User: A tyrosine sits among the helices of this site on L-2-amino-thiazoline-4-carboxylic acid hydrolase, offering both a ring and a hydroxyl. How do changes to an 80-residue minibinder fare against the surface around it?

Target: MAYEHVHKDFHGALSFALQFLSDRYGRGEMEGYLRQVAREIYGPLRKRLRQEGLKALEEHWRKVFTLEGAEEGRDFTLSYEEGALVLRVRRCPAVHHIKERGYKLAEDFCESTRVVNEGICRPVGYDCSVDYERGAGRCVQRFWREG

Starting binder: MRKFLEILNSPGFSEEAKAKLALAVLFLRQAAINGLDLDEINALEFVDEALKSELSEEEKEEIREALREVKEEIKKDPAF

Modelled complex:
């Protein structure tokens, strides 16, 4: 499959790279890479989470999904339910672009979300979960303060 | 931008080189979203440590050129 557009086709290249990393070095090494990403570049968000609470995550995820072309309401929602921030993704822009272009979706593509979320949250006393069905392009992510 | 696509589409680059390029671009994009200074980030070296592999010096230089182009595009348009 030829890559024709840097942003649009980047998701396909990323999917390939995650699968390559897992195949070549094992899932543990792929997850280790993702934890290092969370450690090295999410420091500012982690600091905001510590200082401002879940509002920091709400603002961050709204920014990220909007930058990827998702429309709040239609494609995703952010709400608070029983003290947890809940991100409901009805149409993941990355997974849908990968599938629309015919690229192979990495087996553990959505695990990258869980691993990065944990790396952001757990060092500062928060926890999270990600519920998804492989390949569906939908998920529910939850974030809450540990007691 | 142009170099990024050239490398990804070229049969002359290994799958490992293409994977490292994609991972480095991810690192740059996420760093920009998080407000980090892209000029202080060595994305290739970061990714190279994760893969525990050797790229040729030619592959590394081509990847560095591609990353310079991507970095400039991200500065112009963070939604890049």
């Amino acid at each position: 499959m030829a890559y024709e557009h840097v942003h649009k086709d980047f998701h396909g290249a990323l999917s390939f790279a995650l699968q390559f990393l897992s195949d070549r070095y094992g899932r543990g090494e792929m997850e280790g890479y993702l934890r290092q990403v969370a450690r090295e570049i999410y420091g500012p968000l982690r600091k905001r989470l510590r200082q401002e609470g879940l509002k920091a995550l709400e603002e961050h995820w709204r920014k990220v999904f909007t930058l990827e072309g998702a429309e709040e309401g239609r494609d995703f929602t952010l709400s608070y339910e029983e003290g947890a921030l809940v991100l409901r993704v009805r149409r993941c822009p990355a997974v849908h672009h990968i599938k629309e272009r015919g690229y192979k979706l990495a087996e553990d593509f959505c695990e990258s979300t869980r691993v990065v979320n944990e790396g952001i949250c757990r060092p500062v006393g928060y926890d999270c979960s990600v519920d998804y069905e492989r390949g569906a392009g939908r998920c529910v992510q939850r974030f809450w303060r540990e007691g | 931008m142009r170099k990024f696509l050239e490398i990804l589409n070229s049969p002359g680059f290994s799958e490992e080189a293409k994977a490292k390029l994609a991972l480095a671009v991810l690192f740059l994009r996420q760093a920009a979203i998080n407000g980090l200074d892209l000029d202080e980030i060595n994305a290739l070296e970061f990714v190279d440590e994760a893969l525990k592999s050797e790229l040729s010096e030619e592959e590394k230089e081509e990847i560095r050129e591609a990353l310079r182009e991507v970095k400039e595009e991200i500065k112009k348009d963070p939604a890049f």

Reply: The structures are modelled, and every effect on binding is predicted from those models rather than measured. Each trial changes the binder and is compared with the best design so far, called the reference.

User: What does A22V do in the binder's second helix?

Reply: It is computed to be neutral, so alanine stays. A22 rests against target A13, while valine also reaches target F10, L14 and A17. Binder L23 meanwhile loses its contact with target A17 and its backbone hydrogen bond to that tyrosine, Y33, which may cancel the gain.

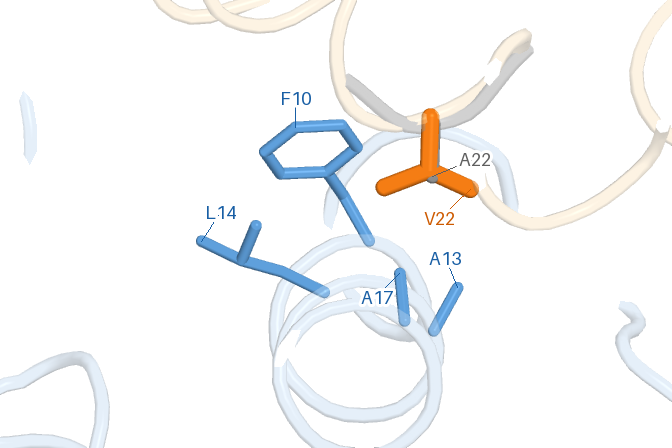
A22V, with the old side chain gray, the new one orange, and target F10, A13, L14 and A17 blue. In every panel, a dashed line is a polar contact in that particular model; the discussion ignores those that don't recur across predictions.

User: And L26N+E49R?

Reply: This pair is computed to be favorable and becomes the reference. In the second helix, asparagine lies against target F10 and L14, as leucine does. In the third, position 49 only grazes target Q36 with either charge. These contacts don't explain the gain, and neither change can be credited alone.

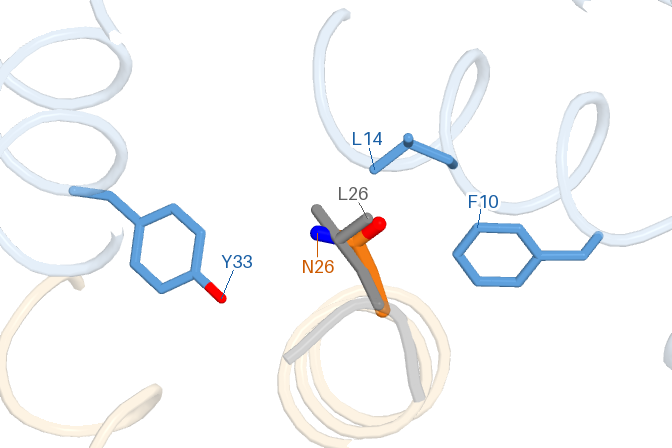
L26N beside target F10, L14 and Y33.

User: How about E15P+K52V?

Reply: The computed result is level, and neither is kept. Early in the second helix, proline retains glutamate's contact with target F20 but loses F16. Loop position 52 hydrogen-bonds to target Y25 through the backbone, with either side chain.

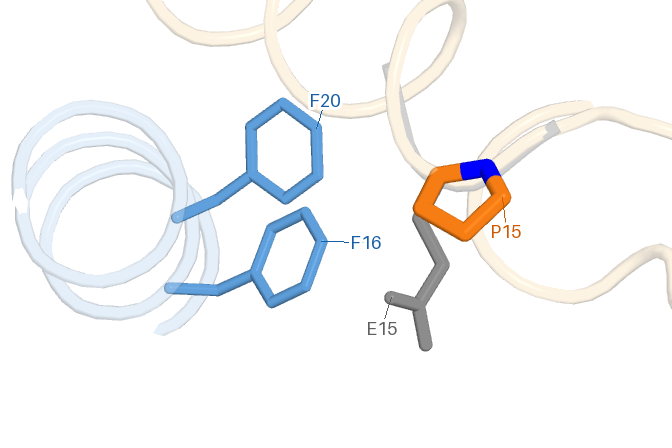
E15P with target F16 and F20.

User: What comes of M1L+F4Y, at the binder's N-terminus?

Reply: They are computed to be neutral, leaving the reference as it is. Leucine takes over methionine's contact with target V6. Tyrosine also meets V6, where phenylalanine has no steady partner, but the added packing brings no evident benefit.

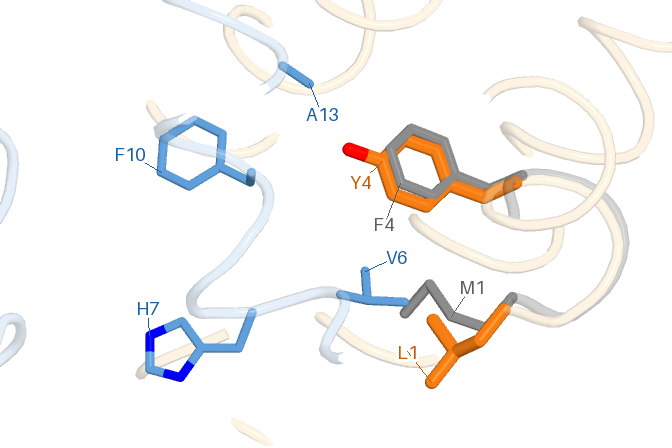
M1L+F4Y near target V6, H7, F10 and A13.

User: What about L8A+F27Q?

Reply: No real difference is computed, so both are dropped. In the first helix, alanine gives up leucine's contact with target Y3. In the second, glutamine exchanges the ring's packing against target V37, E40 and I41 for a hydrogen bond to Y33. A loss and a gain could be offsetting each other.

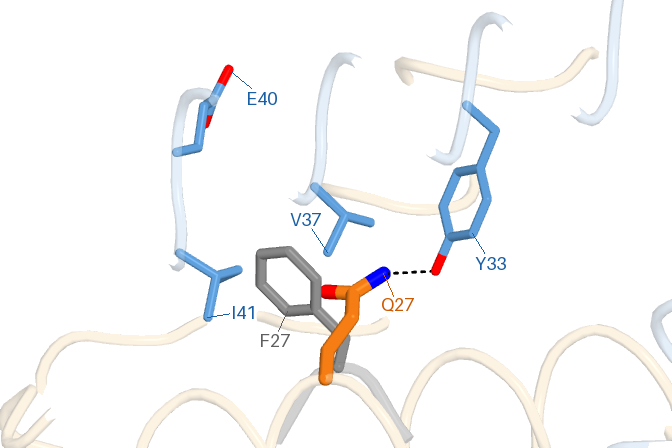
F27Q among target Y33, V37, E40 and I41.

User: How does L5F fare in the first helix?

Reply: It is computed to be favorable and is carried forward. Leucine touches target Y3 and V6, whereas phenylalanine settles against D9, and binder K18 gains contact with target F16. The broad ring may fit better where the target's N-terminal loop meets a helix.

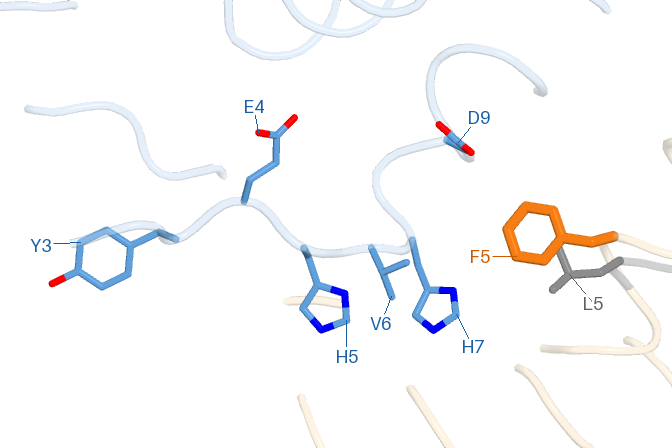
L5F alongside target Y3, E4, H5, V6, H7 and D9.

User: Back at position 22, what does A22Y do?

Reply: Tyrosine is computed to be strongly unfavorable and is discarded. It extends alanine's contact with target A13 to F16 and A17, while binder K18 loses target F16. Since valine is tolerated here, the likely problem is a ring too large for the space between the helices.

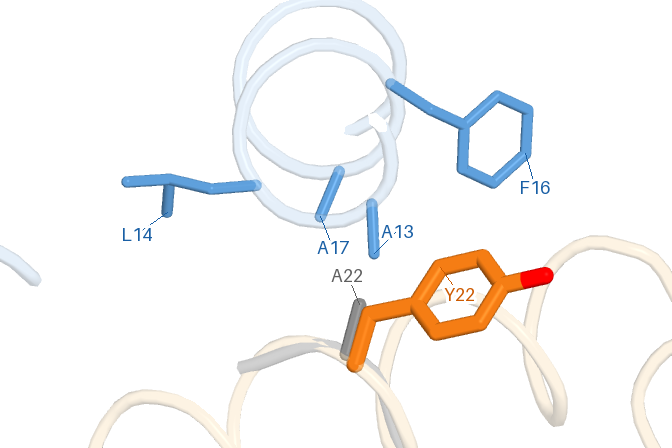
A22Y facing target A13, L14, F16 and A17.

User: And Q30E+A50S?

Reply: The pair is computed to be neutral and isn't adopted. In the second helix, glutamate preserves glutamine's hydrogen bond to target Y42, shifting its packing from I41 to V37 and Y42. In the third, serine trades alanine's contact with target Y33 for a hydrogen bond to Q36. These look like even exchanges.

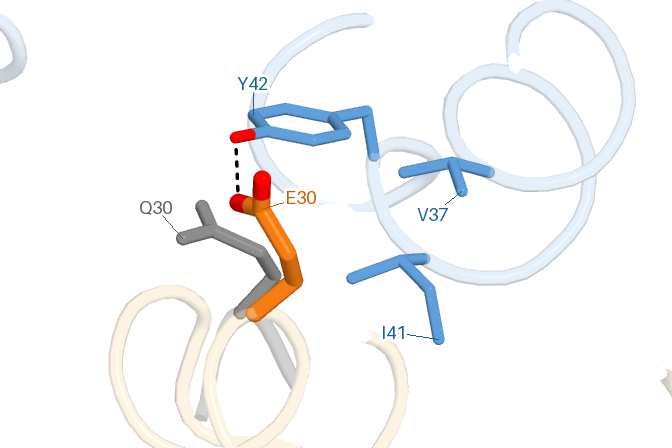
Q30E with target V37, I41 and Y42.

User: What happens with M1R+A19H?

Reply: Together they are computed to be strongly unfavorable, so the reference stands. Arginine loses methionine's contact with target F10 and only brushes Y3 and V6. In the second helix, histidine adds target F16 to alanine's partners, A17 and F20, but binder E15 loses both aromatic rings and binder K18 loses target F16. Crowding at 19 is plausible, though arginine may share the blame.

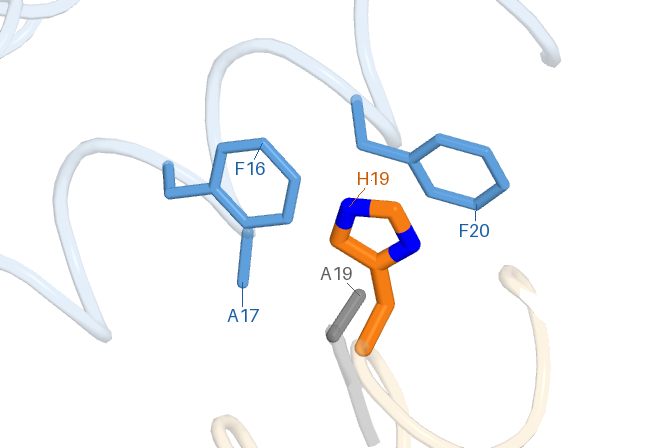
A19H opposite target F16, A17 and F20.

User: What about E15D+L51V?

Reply: This combination is computed to be favorable, and both changes enter the reference. Aspartate keeps glutamate's contacts with target F16 and F20. In the loop after the third helix, valine keeps leucine's contacts with target L21 and Y33 and adds E29. Binder N26 gains a hydrogen bond to target Y33, as does the backbone of binder L23. Shorter side chains may let the binder sit closer, but their contributions can't be separated.

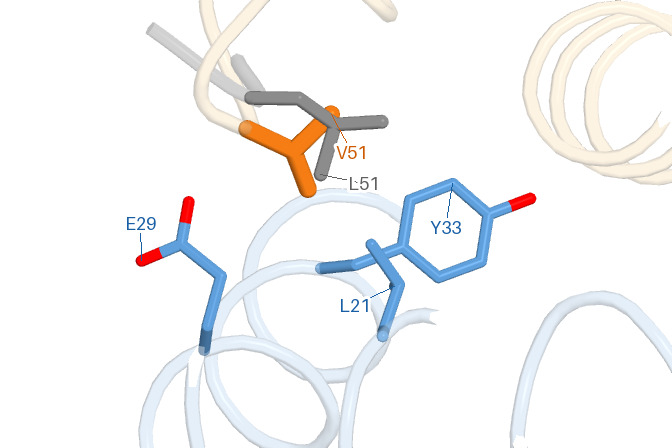
L51V near target L21, E29 and Y33.

User: Does L8M alter anything?

Reply: Its computed effect is negligible, and leucine remains. Both hydrophobic side chains lean on target Y3, so methionine seems to do the same job.

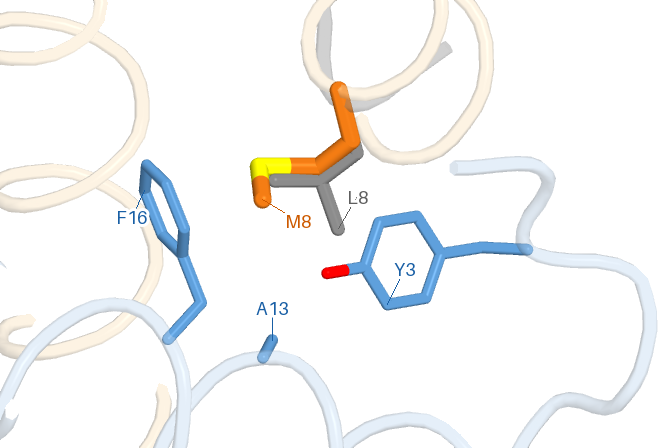
L8M with target Y3, A13 and F16.

User: How does N34Y+E54M turn out?

Reply: It is computed to be unfavorable and is left behind. At the end of the second helix, tyrosine retains asparagine's contacts with target I41 and Y42, reaches L45 and H60, and hydrogen-bonds to H60. However, binder L36 loses target P44. In the loop, methionine forfeits glutamate's salt bridge with target R24 and scarcely reaches Y25. Those losses may outweigh what the ring adds.

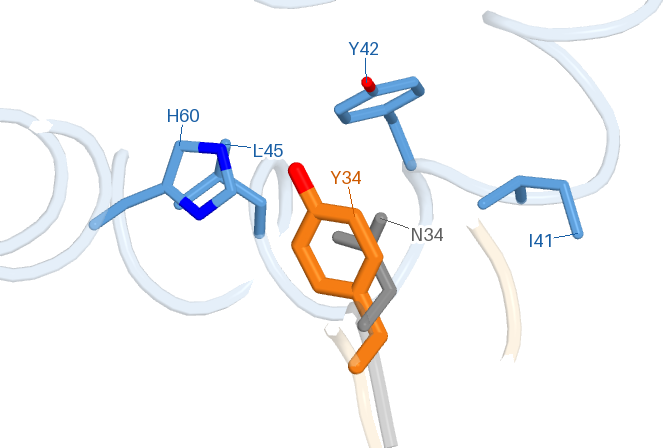
N34Y among target I41, Y42, L45 and H60.

User: And E16I+L23I, both in the second helix?

Reply: These are computed to be unfavorable too, and neither stays. Position 16 still touches target F20 but loses its hydrogen bond to Y25. Position 23 keeps its packing against target Y33, losing A17, L21 and the backbone hydrogen bond to Y33. Isoleucine has no polar group and branches close to the backbone, so either change could be costly.

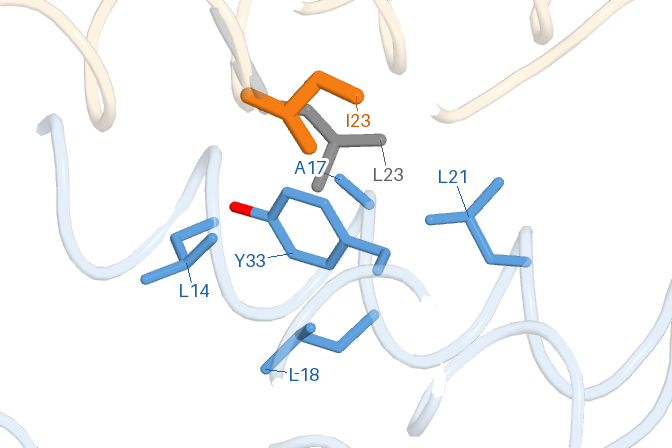
L23I beside target L14, A17, L18, L21 and Y33.

User: What does F27T do?

Reply: Threonine is computed to be favorable, giving a new reference. A hydrogen bond to target Y33 replaces the ring's contacts with E40 and I41. Binder F46 gains packing against target I41 and a backbone hydrogen bond to Q36. Glutamine also bonds to target Y33, in a neutral trial, so threonine's compactness may matter, or L8A may mask a benefit there.

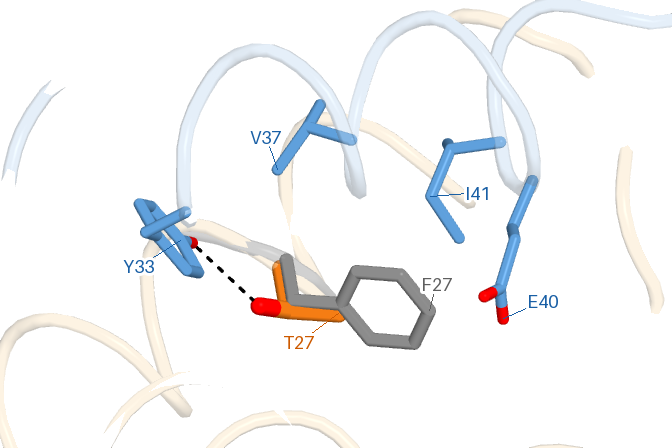
F27T with target Y33, V37, E40 and I41.

User: What about R29L, further along that helix?

Reply: The change is computed to be neutral, so arginine stays. Leucine maintains the contact with target F10 but cannot form the salt bridge to E68. That bridge may be worth little, as is common where water competes for charges.

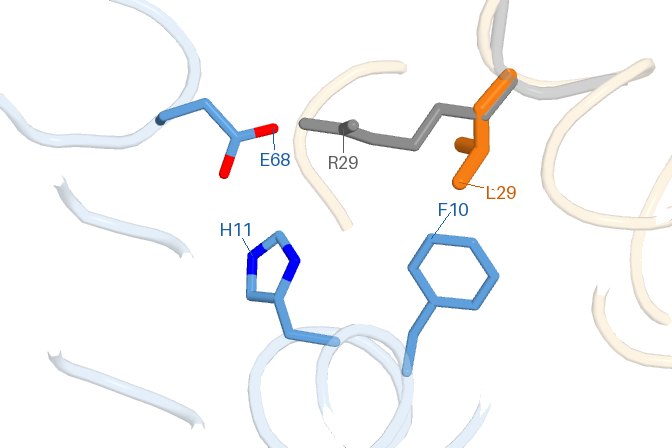
R29L near target F10, H11 and E68.

User: And F5Y+S53K?

Reply: The pair is computed to match the reference and is set aside. Phenylalanine here spans target Y3, H5, V6 and D9, while tyrosine concentrates on D9 and hydrogen-bonds to it, perhaps an even trade. Loop position 53 only skims target Y25 either way.

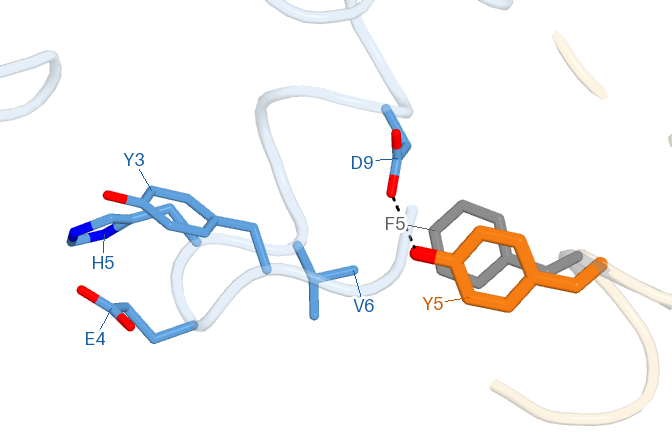
F5Y alongside target Y3, E4, H5, V6 and D9.

User: How does N9W+D15L fare?

Reply: Again the effect is computed to be neutral, and nothing is kept. In the first helix, asparagine touches target A2 and Y3 and bonds to the Y3 backbone, whereas tryptophan merely grazes Y103. Leucine meets target F16 and F20 as aspartate does. Its hydrophobicity might compensate for the lost bond.

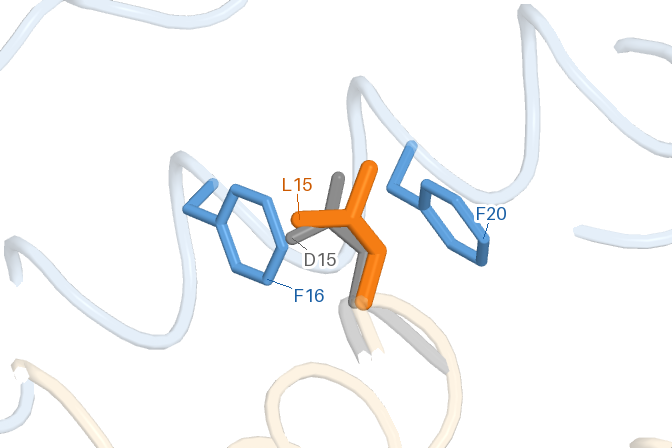
D15L facing target F16 and F20.

User: What of L36W, in the loop after the second helix?

Reply: It is computed to make little difference, so leucine is retained. Both side chains cover target I41 and P44, and tryptophan adds a hydrogen bond to the I41 backbone. That bond may simply replace one with water.

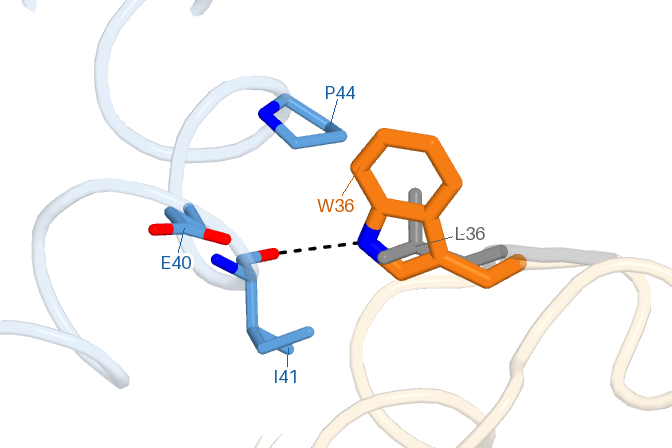
L36W beside target E40, I41 and P44.

User: And L23F+I33Q?

Reply: This trial is computed to be neutral, and the reference holds. Phenylalanine preserves leucine's interactions with target A17, L21 and Y33 and adds L14 and L18. Later in the same helix, glutamine keeps the backbone hydrogen bond to target K63 and also touches V64. Position 23 apparently has room for a ring, without a clear reward.

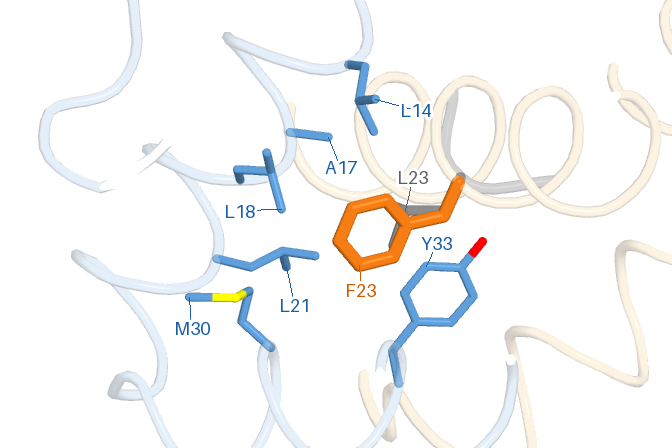
L23F among target L14, A17, L18, L21, M30 and Y33.

User: Which design is best overall?

Reply: The one carrying L5F+E15D+L26N+F27T+E49R+L51V, whose predicted binding is far more favorable than the starting binder's. Its interface is modelled with confidence.

Final binder: MRKFFEILNSPGFSDEAKAKLALAVNTLRQAAINGLDLDEINALEFVDRAVKSELSEEEKEEIREALREVKEEIKKDPAF

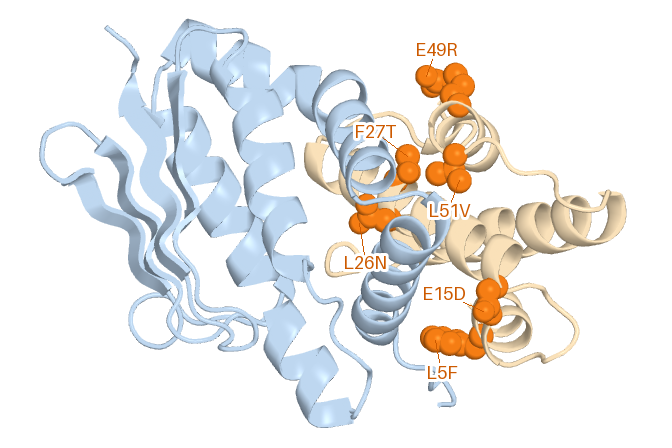
The final complex, with the target pale blue, the binder pale orange, and side chains that differ from the start as orange spheres.

User: What does this target want from a binder?

Reply: The predictions favor a closely seated second helix, with small residues at binder positions 19 and 22 facing target A13, A17 and F20. Around target Y33, they favor leucine at 23, with phenylalanine tolerated, and compact polar side chains at 26 and 27 that can form hydrogen bonds. Binder E16 and Q30 supply further bonds to target Y25 and Y42, respectively.

On the flanks, the favored binder has an aromatic ring at 5 against the target's N-terminal stretch, F46 along the target helix from Y33 to I41, and a hydrophobic residue at 36 over target I41 and P44. Binder D15 and V51 are supported only as a pair, as are N26 and R49, the latter forming a salt bridge with target E40 in the final model.

The predictions argue most clearly against a large ring at binder position 22. From paired changes, they also caution against bulk at 19, isoleucine at 16 and 23, and tyrosine at 34 combined with loss of glutamate at 54. Extra contacts often bring no predicted gain, especially when other binder residues lose theirs.